The target was a thioredoxin-dependent peroxiredoxin from Alphaproteobacteria.

Target sequence: MLFFYPTDDTETCTKEACAFSEAVPEFDTRGVKLFGLSKDDLTSHGKFIRKYGLKMPLLSDESTSVINAFGSWGEKSLYGRKYMGTDRSTFIIDPQGQVRAEWRKVRIKNHVTEVLTAVTAFQA

Starting nanobody, numbered sequentially along the chain: EVKLVESGGGLVQPGGSLRLSCAASGSDFRPVLMGWYRQTPGKQRDLVADIMDDGSTNYGDSVKGRFTISRDNTKNTVYLQMNSLKPEDTAVYYCYGAFNEEDSYWGQGTQVTVSS

Computed backbone of the complex, before any changes:
């Protein structure tokens, strides 16, 4: 499983990362590896992991090439200003590299539970 | 926790200058957008100026040519140089910073008073 988030250590991104980190044992029980991904560098990721005790690896995509390839790099608006940024998204990828489920423009409320439910359904 | 800390407000005579600064602390990460709004009692907050992480700027019509916004991305700090101040510029000036569409932060405000 791969989840994309905009920025290390901001309130919403921290809530999402911590929620997935708490669920690592449940994903591990189901044979699912968790990976986070943002455009932040590895130094930033290291600080973020240490600060909150995150239990999954964070991948760095500074060029945004992977984010863009997943269709998660898009135009955003802040107070009338346009910029390019990461869409919060989550992908379940099988061992053959096929995307089995995806969530785009994710709202983090109950999101980890939704992903766990989907993973459990695939293993039925 | 992200905090915005403003400084540089105060009392100044018409035609005078002030420089406001605002530092984003509690995170090592650069906000995408930083800027300043101002508010007088009984009115809504109005854009003064903002600046993107790529250096592009935007100014409110009433401050163009008099105010200059700049930022130091290595310190996550935004500056507002206010020249040729007028009594109409009297307001509480709020710093803001946005890291993404969901995570934005406001400062507590700093009073600027331009009085003869």
């Amino acid at each position: 499983m791969l989840f994309f988030y905009p920025t290390d250590d901001t309130e919403t991104c921290t809530k999402e990362a911590c929620a997935f980190s708490e669920a690592v044992p449940e994903f591990d029980t189901r044979g699912v590896k968790l990976f986070g991904l943002s455009k932040d560098d590895l130094t930033s990721h290291g600080k973020f992991i240490r600060k909150y005790g995150l239990k999954m690896p964070l991948l760095s995509d500074e060029s945004t090439s992977v984010i863009n390839a997943f269709g998660s790099w898009g135009e955003k608006s802040l107070y009338g200003r346009k910029y390019m940024g990461t869409d919060r998204s989550t992908f379940i990828i099988d061992p053959q590299g096929q995307v089995r489920a995806e969530w785009r423009k994710v709202r983090i409320k109950n999101h980890v539970t939704e992903v766990l439910t989907a993973v459990t359904a695939f293993q039925a | 926790e992200v905090k915005l800390v403003e400084s540089g407000g105060g009392l100044v005579q018409p035609g005078g200058s002030l420089r406001l600064s605002c530092a984003a602390s509690g995170s090592d990460f650069r906000p995408v957008l930083m800027g300043w709004y101002r508010q007088t009692p009984g009115k809504q907050r109005d854009l003064v100026a903002d600046i993107m992480d790529d250096g592009s700027t935007n100014y409110g019509d009433s401050v163009k040519g008099r105010f200059t916004i700049s930022r130091d991305n290595t310190k996550n700090t935004v500056y507002l140089q206010m020249n040729s101040l007028k009594p109409e510029d009297t307001a509480v000036y709020y710093c803001y910073g946005a890291f993404n569409e969901e995570d934005s932060y406001w400062g507590q405000g700093t009073q600027v008073t331009v009085s003869s």

All structures, and every judgment that binding rose, fell or held, were computed rather than measured.

The first variant combined S27P and F29S in CDR1. Ser27 had only grazed the target's Asp9, while Phe29 lay against Asp8 and Asp9. The binder with both replacements was predicted to be a much stronger hit than the starting design. Pro27 rested on Asp9, and Ser29 hydrogen-bonded to the target's Asp40. A small hydroxyl may suit this acidic patch better than an aromatic ring, and proline may steady the loop, but their contributions were not separated. Both were carried forward.

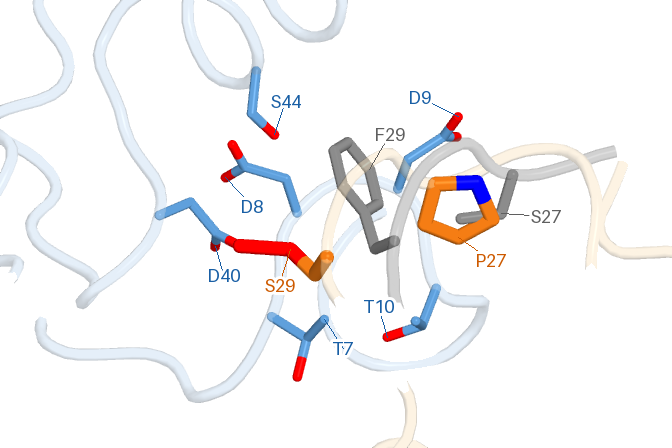
S27P and F29S near the target's Asp8, Asp9 and Asp40, with old side chains in gray, new ones in orange and target residues in blue. Here and below, any dashes link polar atoms that lie close in one sampled model; only those that persist from model to model count as bonds in the text.

Next came V32F, at a CDR1 valine that touched the target's Tyr83. The prediction was essentially no change in binding. Phe32 reached the target's Leu78 as well, but the binder's Met52 and Ala98 lost their contacts with Tyr83 and Leu78, respectively. The ring seemed to trade one set of contacts for another, and valine stayed.

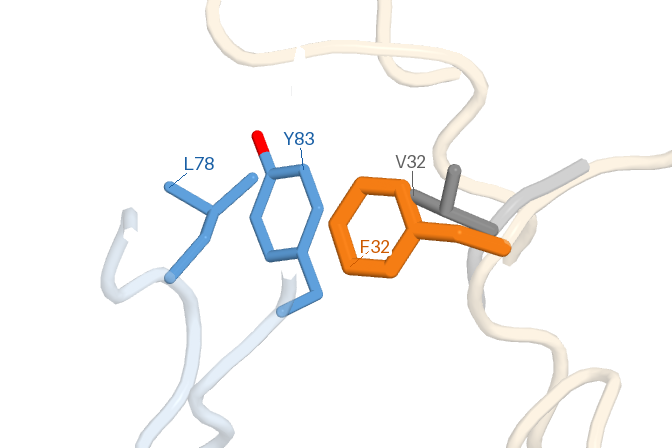
V32F beside the target's Leu78 and Tyr83.

D28A and N58G were made together. Asp28 in CDR1 had formed a salt bridge with the target's Lys47, and Asn58 in CDR2 had brushed Arg81. In the model, the pair appeared detrimental to binding and was dropped. Ala28 made only glancing contact with the target's Ser44, and Gly58 remained marginal. The lost charge pair was the likelier cause, although the glycine could have contributed.

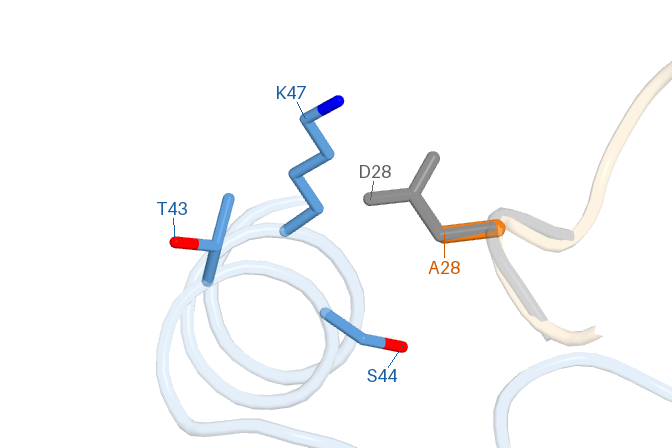
D28A near the target's Ser44 and Lys47.

The following variant paired D28I with E101P. Asp28 had its bridge to Lys47, while Glu101 in CDR3 bridged to the target's Lys76 and made hydrogen bonds involving the backbone at the target's Ser77 and Tyr83. After these replacements, the binder was predicted to hold on far more loosely than the best design so far. Ile28 touched the target's Asp9, Ser44, Lys47 and Phe48, and Pro101 lay on Lys76 and Leu78. This nonpolar contact apparently could not repay two salt bridges and the hydrogen bonds, and neither replacement was kept.

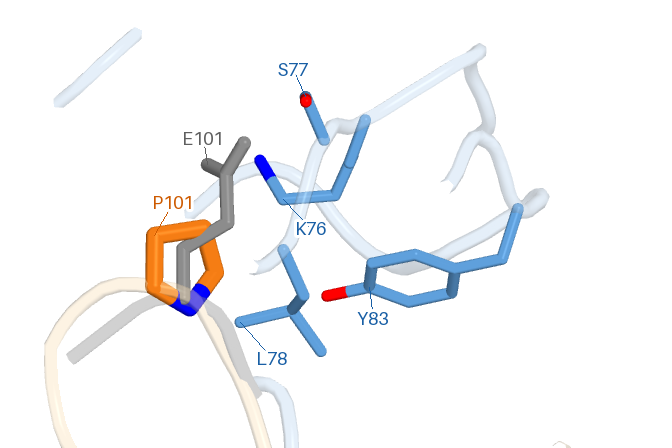
E101P beside the target's Lys76, Ser77, Leu78 and Tyr83.

S29L and A98I enlarged two small side chains: Ser29, bonded to the target's Asp40, and Ala98 in CDR3, which sat against Leu78. Carrying both, the binder was expected to be much weaker than the best design so far, and the pair was discarded. No reliable bound arrangement emerged, so there were no new contacts to read. Leucine cannot make serine's hydrogen bond, and either replacement might have crowded the interface.

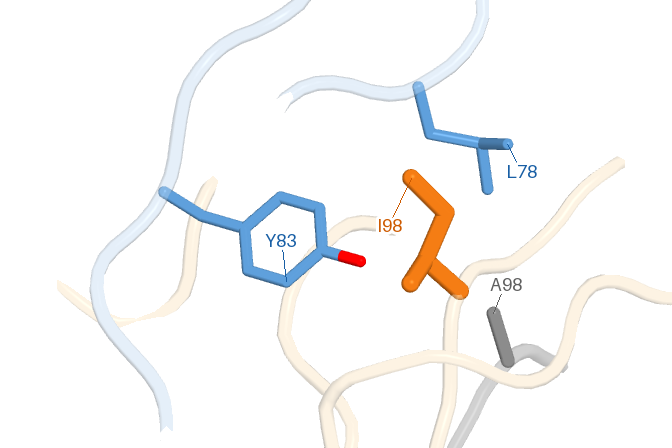
A98I with the target's Leu78 and Tyr83.

D28I was then combined with E101D, again changing the partners of the target's Lys47 and Lys76. This pair weakened the predicted interaction and was set aside. Asp101 kept the Lys76 bridge and the backbone bond to Tyr83 but lost the bond to Ser77, while Ile28 lay on Ser44 and Lys47 without a charge. The milder loss than with D28I and E101P suggested that the acid or the backbone NH at 101, both absent in proline, was useful.

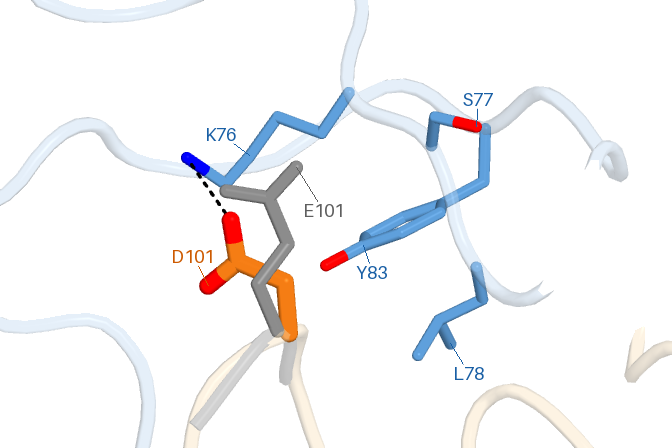
E101D beside the target's Lys76, Ser77 and Tyr83.

G26H added a side chain to a CDR1 glycine that scarcely reached the target's Asp9. The binder with G26H was a weaker predicted hit than the best design so far. His26 hydrogen-bonded to the backbone of the target's Asp8, but Pro27 came off Asp9 and Glu101 lost its bond to Ser77. The loop may have needed glycine's flexibility or small size, and Gly26 was retained.

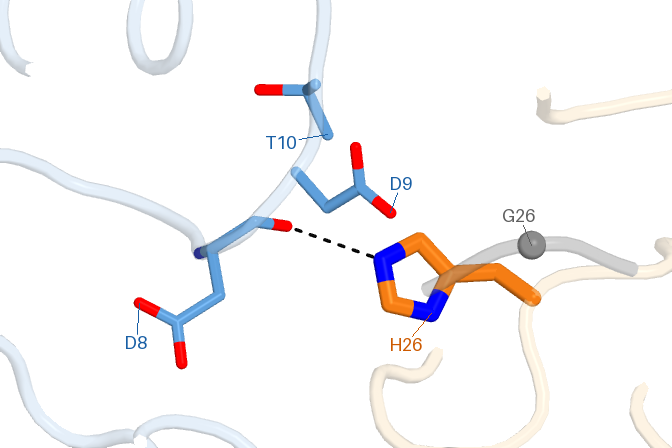
G26H near the target's Asp8, Asp9 and Thr10.

Y96Q replaced a tyrosine at the base of CDR3 that leaned on the target's Tyr79. The model indicated a better binder. Gln96 still touched Tyr79, and the binder's Ser104 now did too. The slimmer side chain may have let the target's ring settle closer to CDR3. This variant became the best design so far.

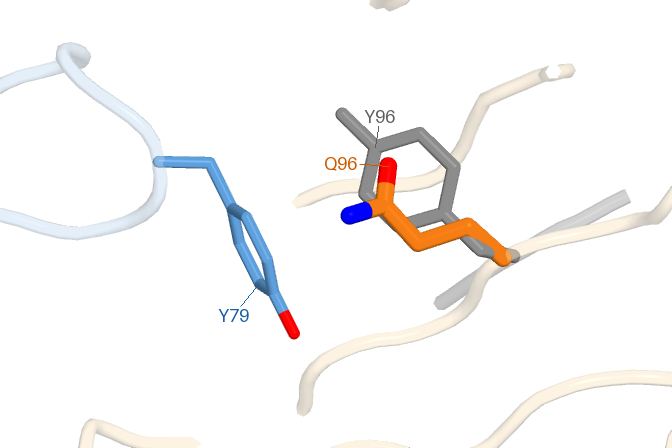
Y96Q beside the target's Tyr79.

Y105M changed the other end of CDR3, where Tyr105 hydrogen-bonded to the backbone of the target's Glu11. It appeared highly detrimental to predicted binding. Met105 found no lasting contact, although the binder's Ser104 gained a hydrogen bond to Tyr79. Methionine has no hydroxyl, so the loss probably reflected the missing bond to Glu11, perhaps along with the ring's support of the loop. Tyrosine was kept.

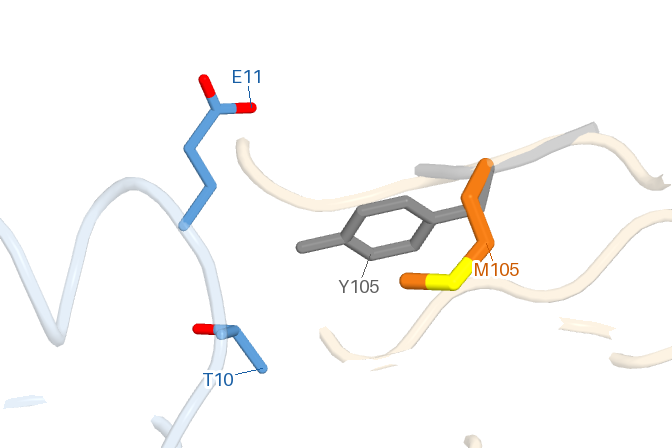
Y105M near the target's Thr10 and Glu11.

P27G and D103W came next. Pro27 had rested on the target's Asp9, and Asp103 in CDR3 had hydrogen-bonded to the target's Thr10 and Thr12 while lying against Glu11. After both replacements, the modelled hold on the target was far looser than that of the best design so far. The complex could not be modelled with confidence. Tryptophan may not have fitted the tight polar site, and glycine may have loosened CDR1. Neither was adopted.

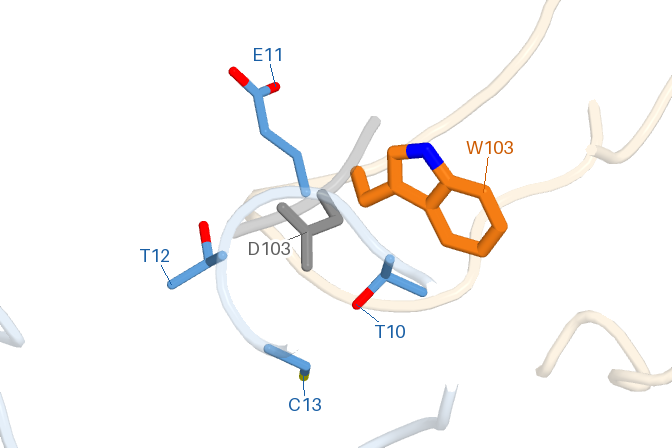
D103W with the target's Thr10, Glu11, Thr12 and Cys13.

S29T was paired with E101P, altering the binder's contacts with the target's Asp40 and Lys76. Carrying these, the binder was predicted to be weaker than the best design so far, which stood. Thr29 preserved the Asp40 bond and also touched the target's Thr7. Pro101 again gave up the salt bridge and hydrogen bonds, and as in the earlier E101P variant, the binder's Phe99 and Asn100 lost hold of Thr7. That repetition pointed to the proline, though it did not clear the threonine.

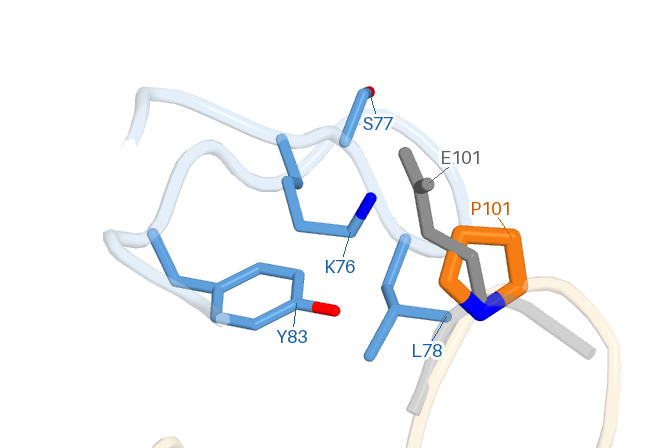
E101P near the target's Lys76, Leu78 and Tyr83.

D103N exchanged an acid for an amide of similar size. Asp103 had bonded to the target's Thr10 and Thr12, close to the like charge of Glu11. The replacement greatly weakened the computed interaction and was rejected. Asn103 kept hydrogen bonds to both threonines but lost the bond to the Thr12 backbone and the snug fit against Glu11 and Thr12. Those residues begin a helix, where exposed backbone NH groups often favor a carboxylate, and that benefit plausibly outweighed the repulsion.

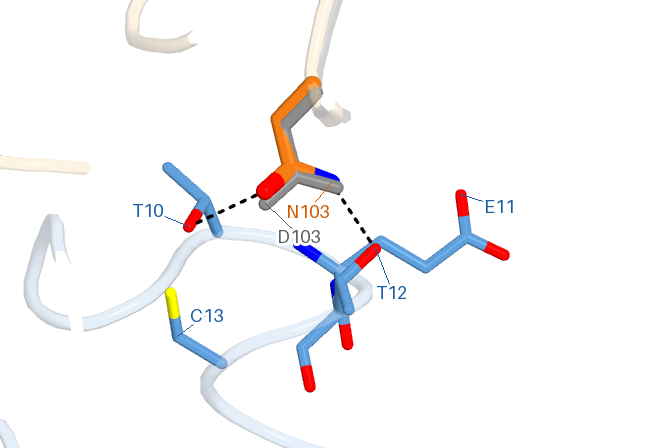
D103N beside the target's Thr10, Glu11 and Thr12.

D54Y altered a CDR2 residue with no persistent target contact. The binder with D54Y was predicted to be a comparable hit to the best design so far. Tyr54 gained a hydrogen bond to the backbone of the target's Lys82, but a bond at the rim may be worth little more than the water it displaces. It was not carried forward.

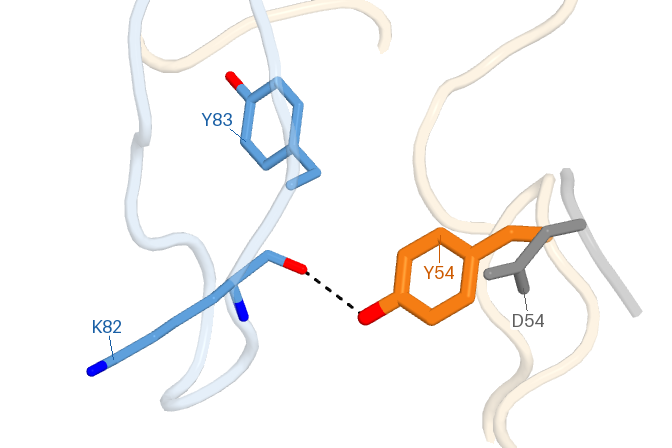
D54Y near the target's Lys82 and Tyr83.

D28I was then made alone, at the aspartate paired with the target's Lys47. The prediction was a worse binder, and Asp28 stayed. Ile28 touched the target's Ser44 and Lys47 but could not form the salt bridge. This isolated a cost at position 28 and supported the inference that the lost charge had hurt the earlier variants changed there.

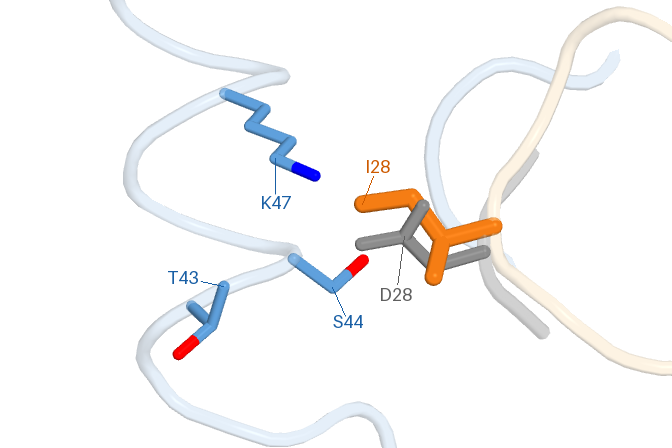
D28I beside the target's Ser44 and Lys47.

P27S and S29F restored the starting residues where Pro27 touched the target's Asp9 and Ser29 bonded to Asp40. The reversal appeared strongly detrimental in the model and was not kept. Ser27 only skimmed the target's Asp8, and Phe29 lay on Thr7 with no bond to Asp40. This confirmed the predicted value of the pair without dividing the credit.

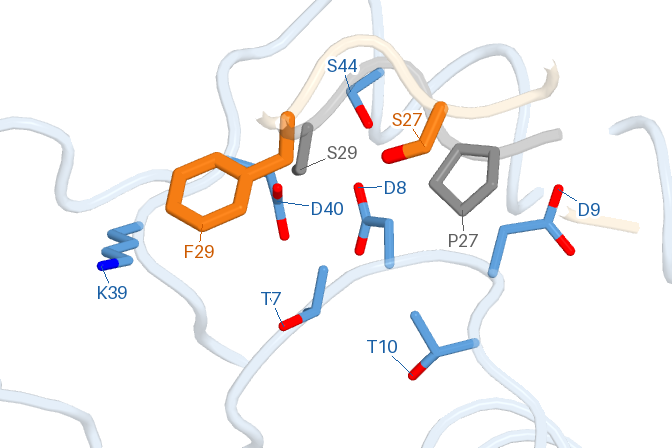
P27S and S29F near the target's Thr7, Asp8, Asp9 and Asp40.

D50N and E102D changed two acids. Asp50 in CDR2 had a salt bridge with the target's Arg81, while Glu102 in CDR3 bridged to Arg88 and touched Thr12. After both replacements, the binder was predicted to hold on more tightly than the best design so far, and both were kept. Asn50 hydrogen-bonded to Arg81 and lay against it, and Asp102 preserved both of the glutamate's contacts. The binder's Leu33 also regained Arg81, and Asn100 bonded to the target's Thr10. A closer fit may have explained the gain, but neither replacement was tested alone.

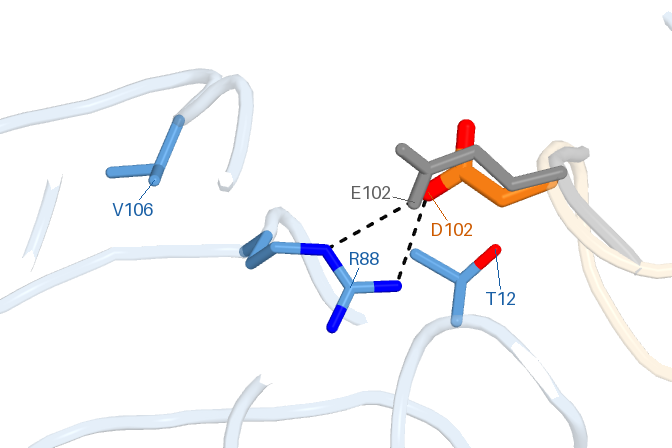
E102D beside the target's Thr12 and Arg88.

That variant was the best overall. It carried S27P, F29S, D50N, Y96Q and E102D, had a confidently modelled interface, and was predicted to bind far better than the starting design.

Final sequence: EVKLVESGGGLVQPGGSLRLSCAASGPDSRPVLMGWYRQTPGKQRDLVANIMDDGSTNYGDSVKGRFTISRDNTKNTVYLQMNSLKPEDTAVYYCQGAFNEDDSYWGQGTQVTVSS

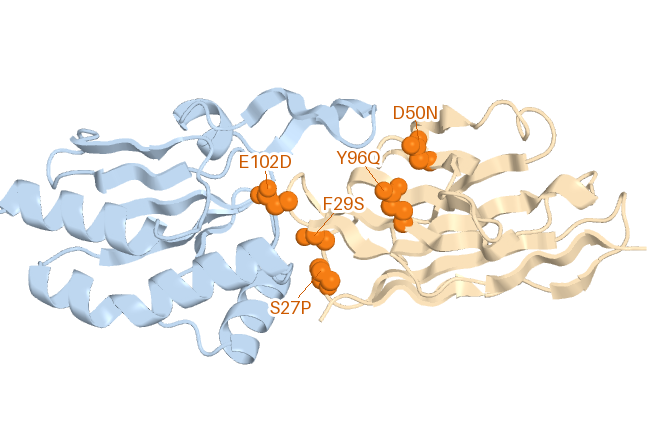
The final complex, with the target in pale blue, the binder in pale orange and side chains that differ from the start as orange spheres.

The predictions favored a largely polar binder, with CDR3 held against the target's Thr10 to Thr12 by Asp103 and Tyr105. In CDR1, they favored Gly26, Pro27 together with Ser29 at the acidic patch around the target's Asp9 and Asp40, and an acid at 28 facing Lys47. The best design also placed acids at 101 and 102 against the target's Lys76 and Arg88, whereas a neutral amide at 50 sufficed for Arg81. Glutamine at 96 suited the target's Tyr79 better than tyrosine did.

Aromatic rings at binder positions 32 and 54 brought no predicted gain. The changes to avoid were neutralizing Asp103, even with asparagine, losing Tyr105, and trading the salt bridge at 28 for nonpolar contact. Proline at 101 and bulky residues at 29 or 98 also looked unfavorable, though they were only tested alongside other replacements.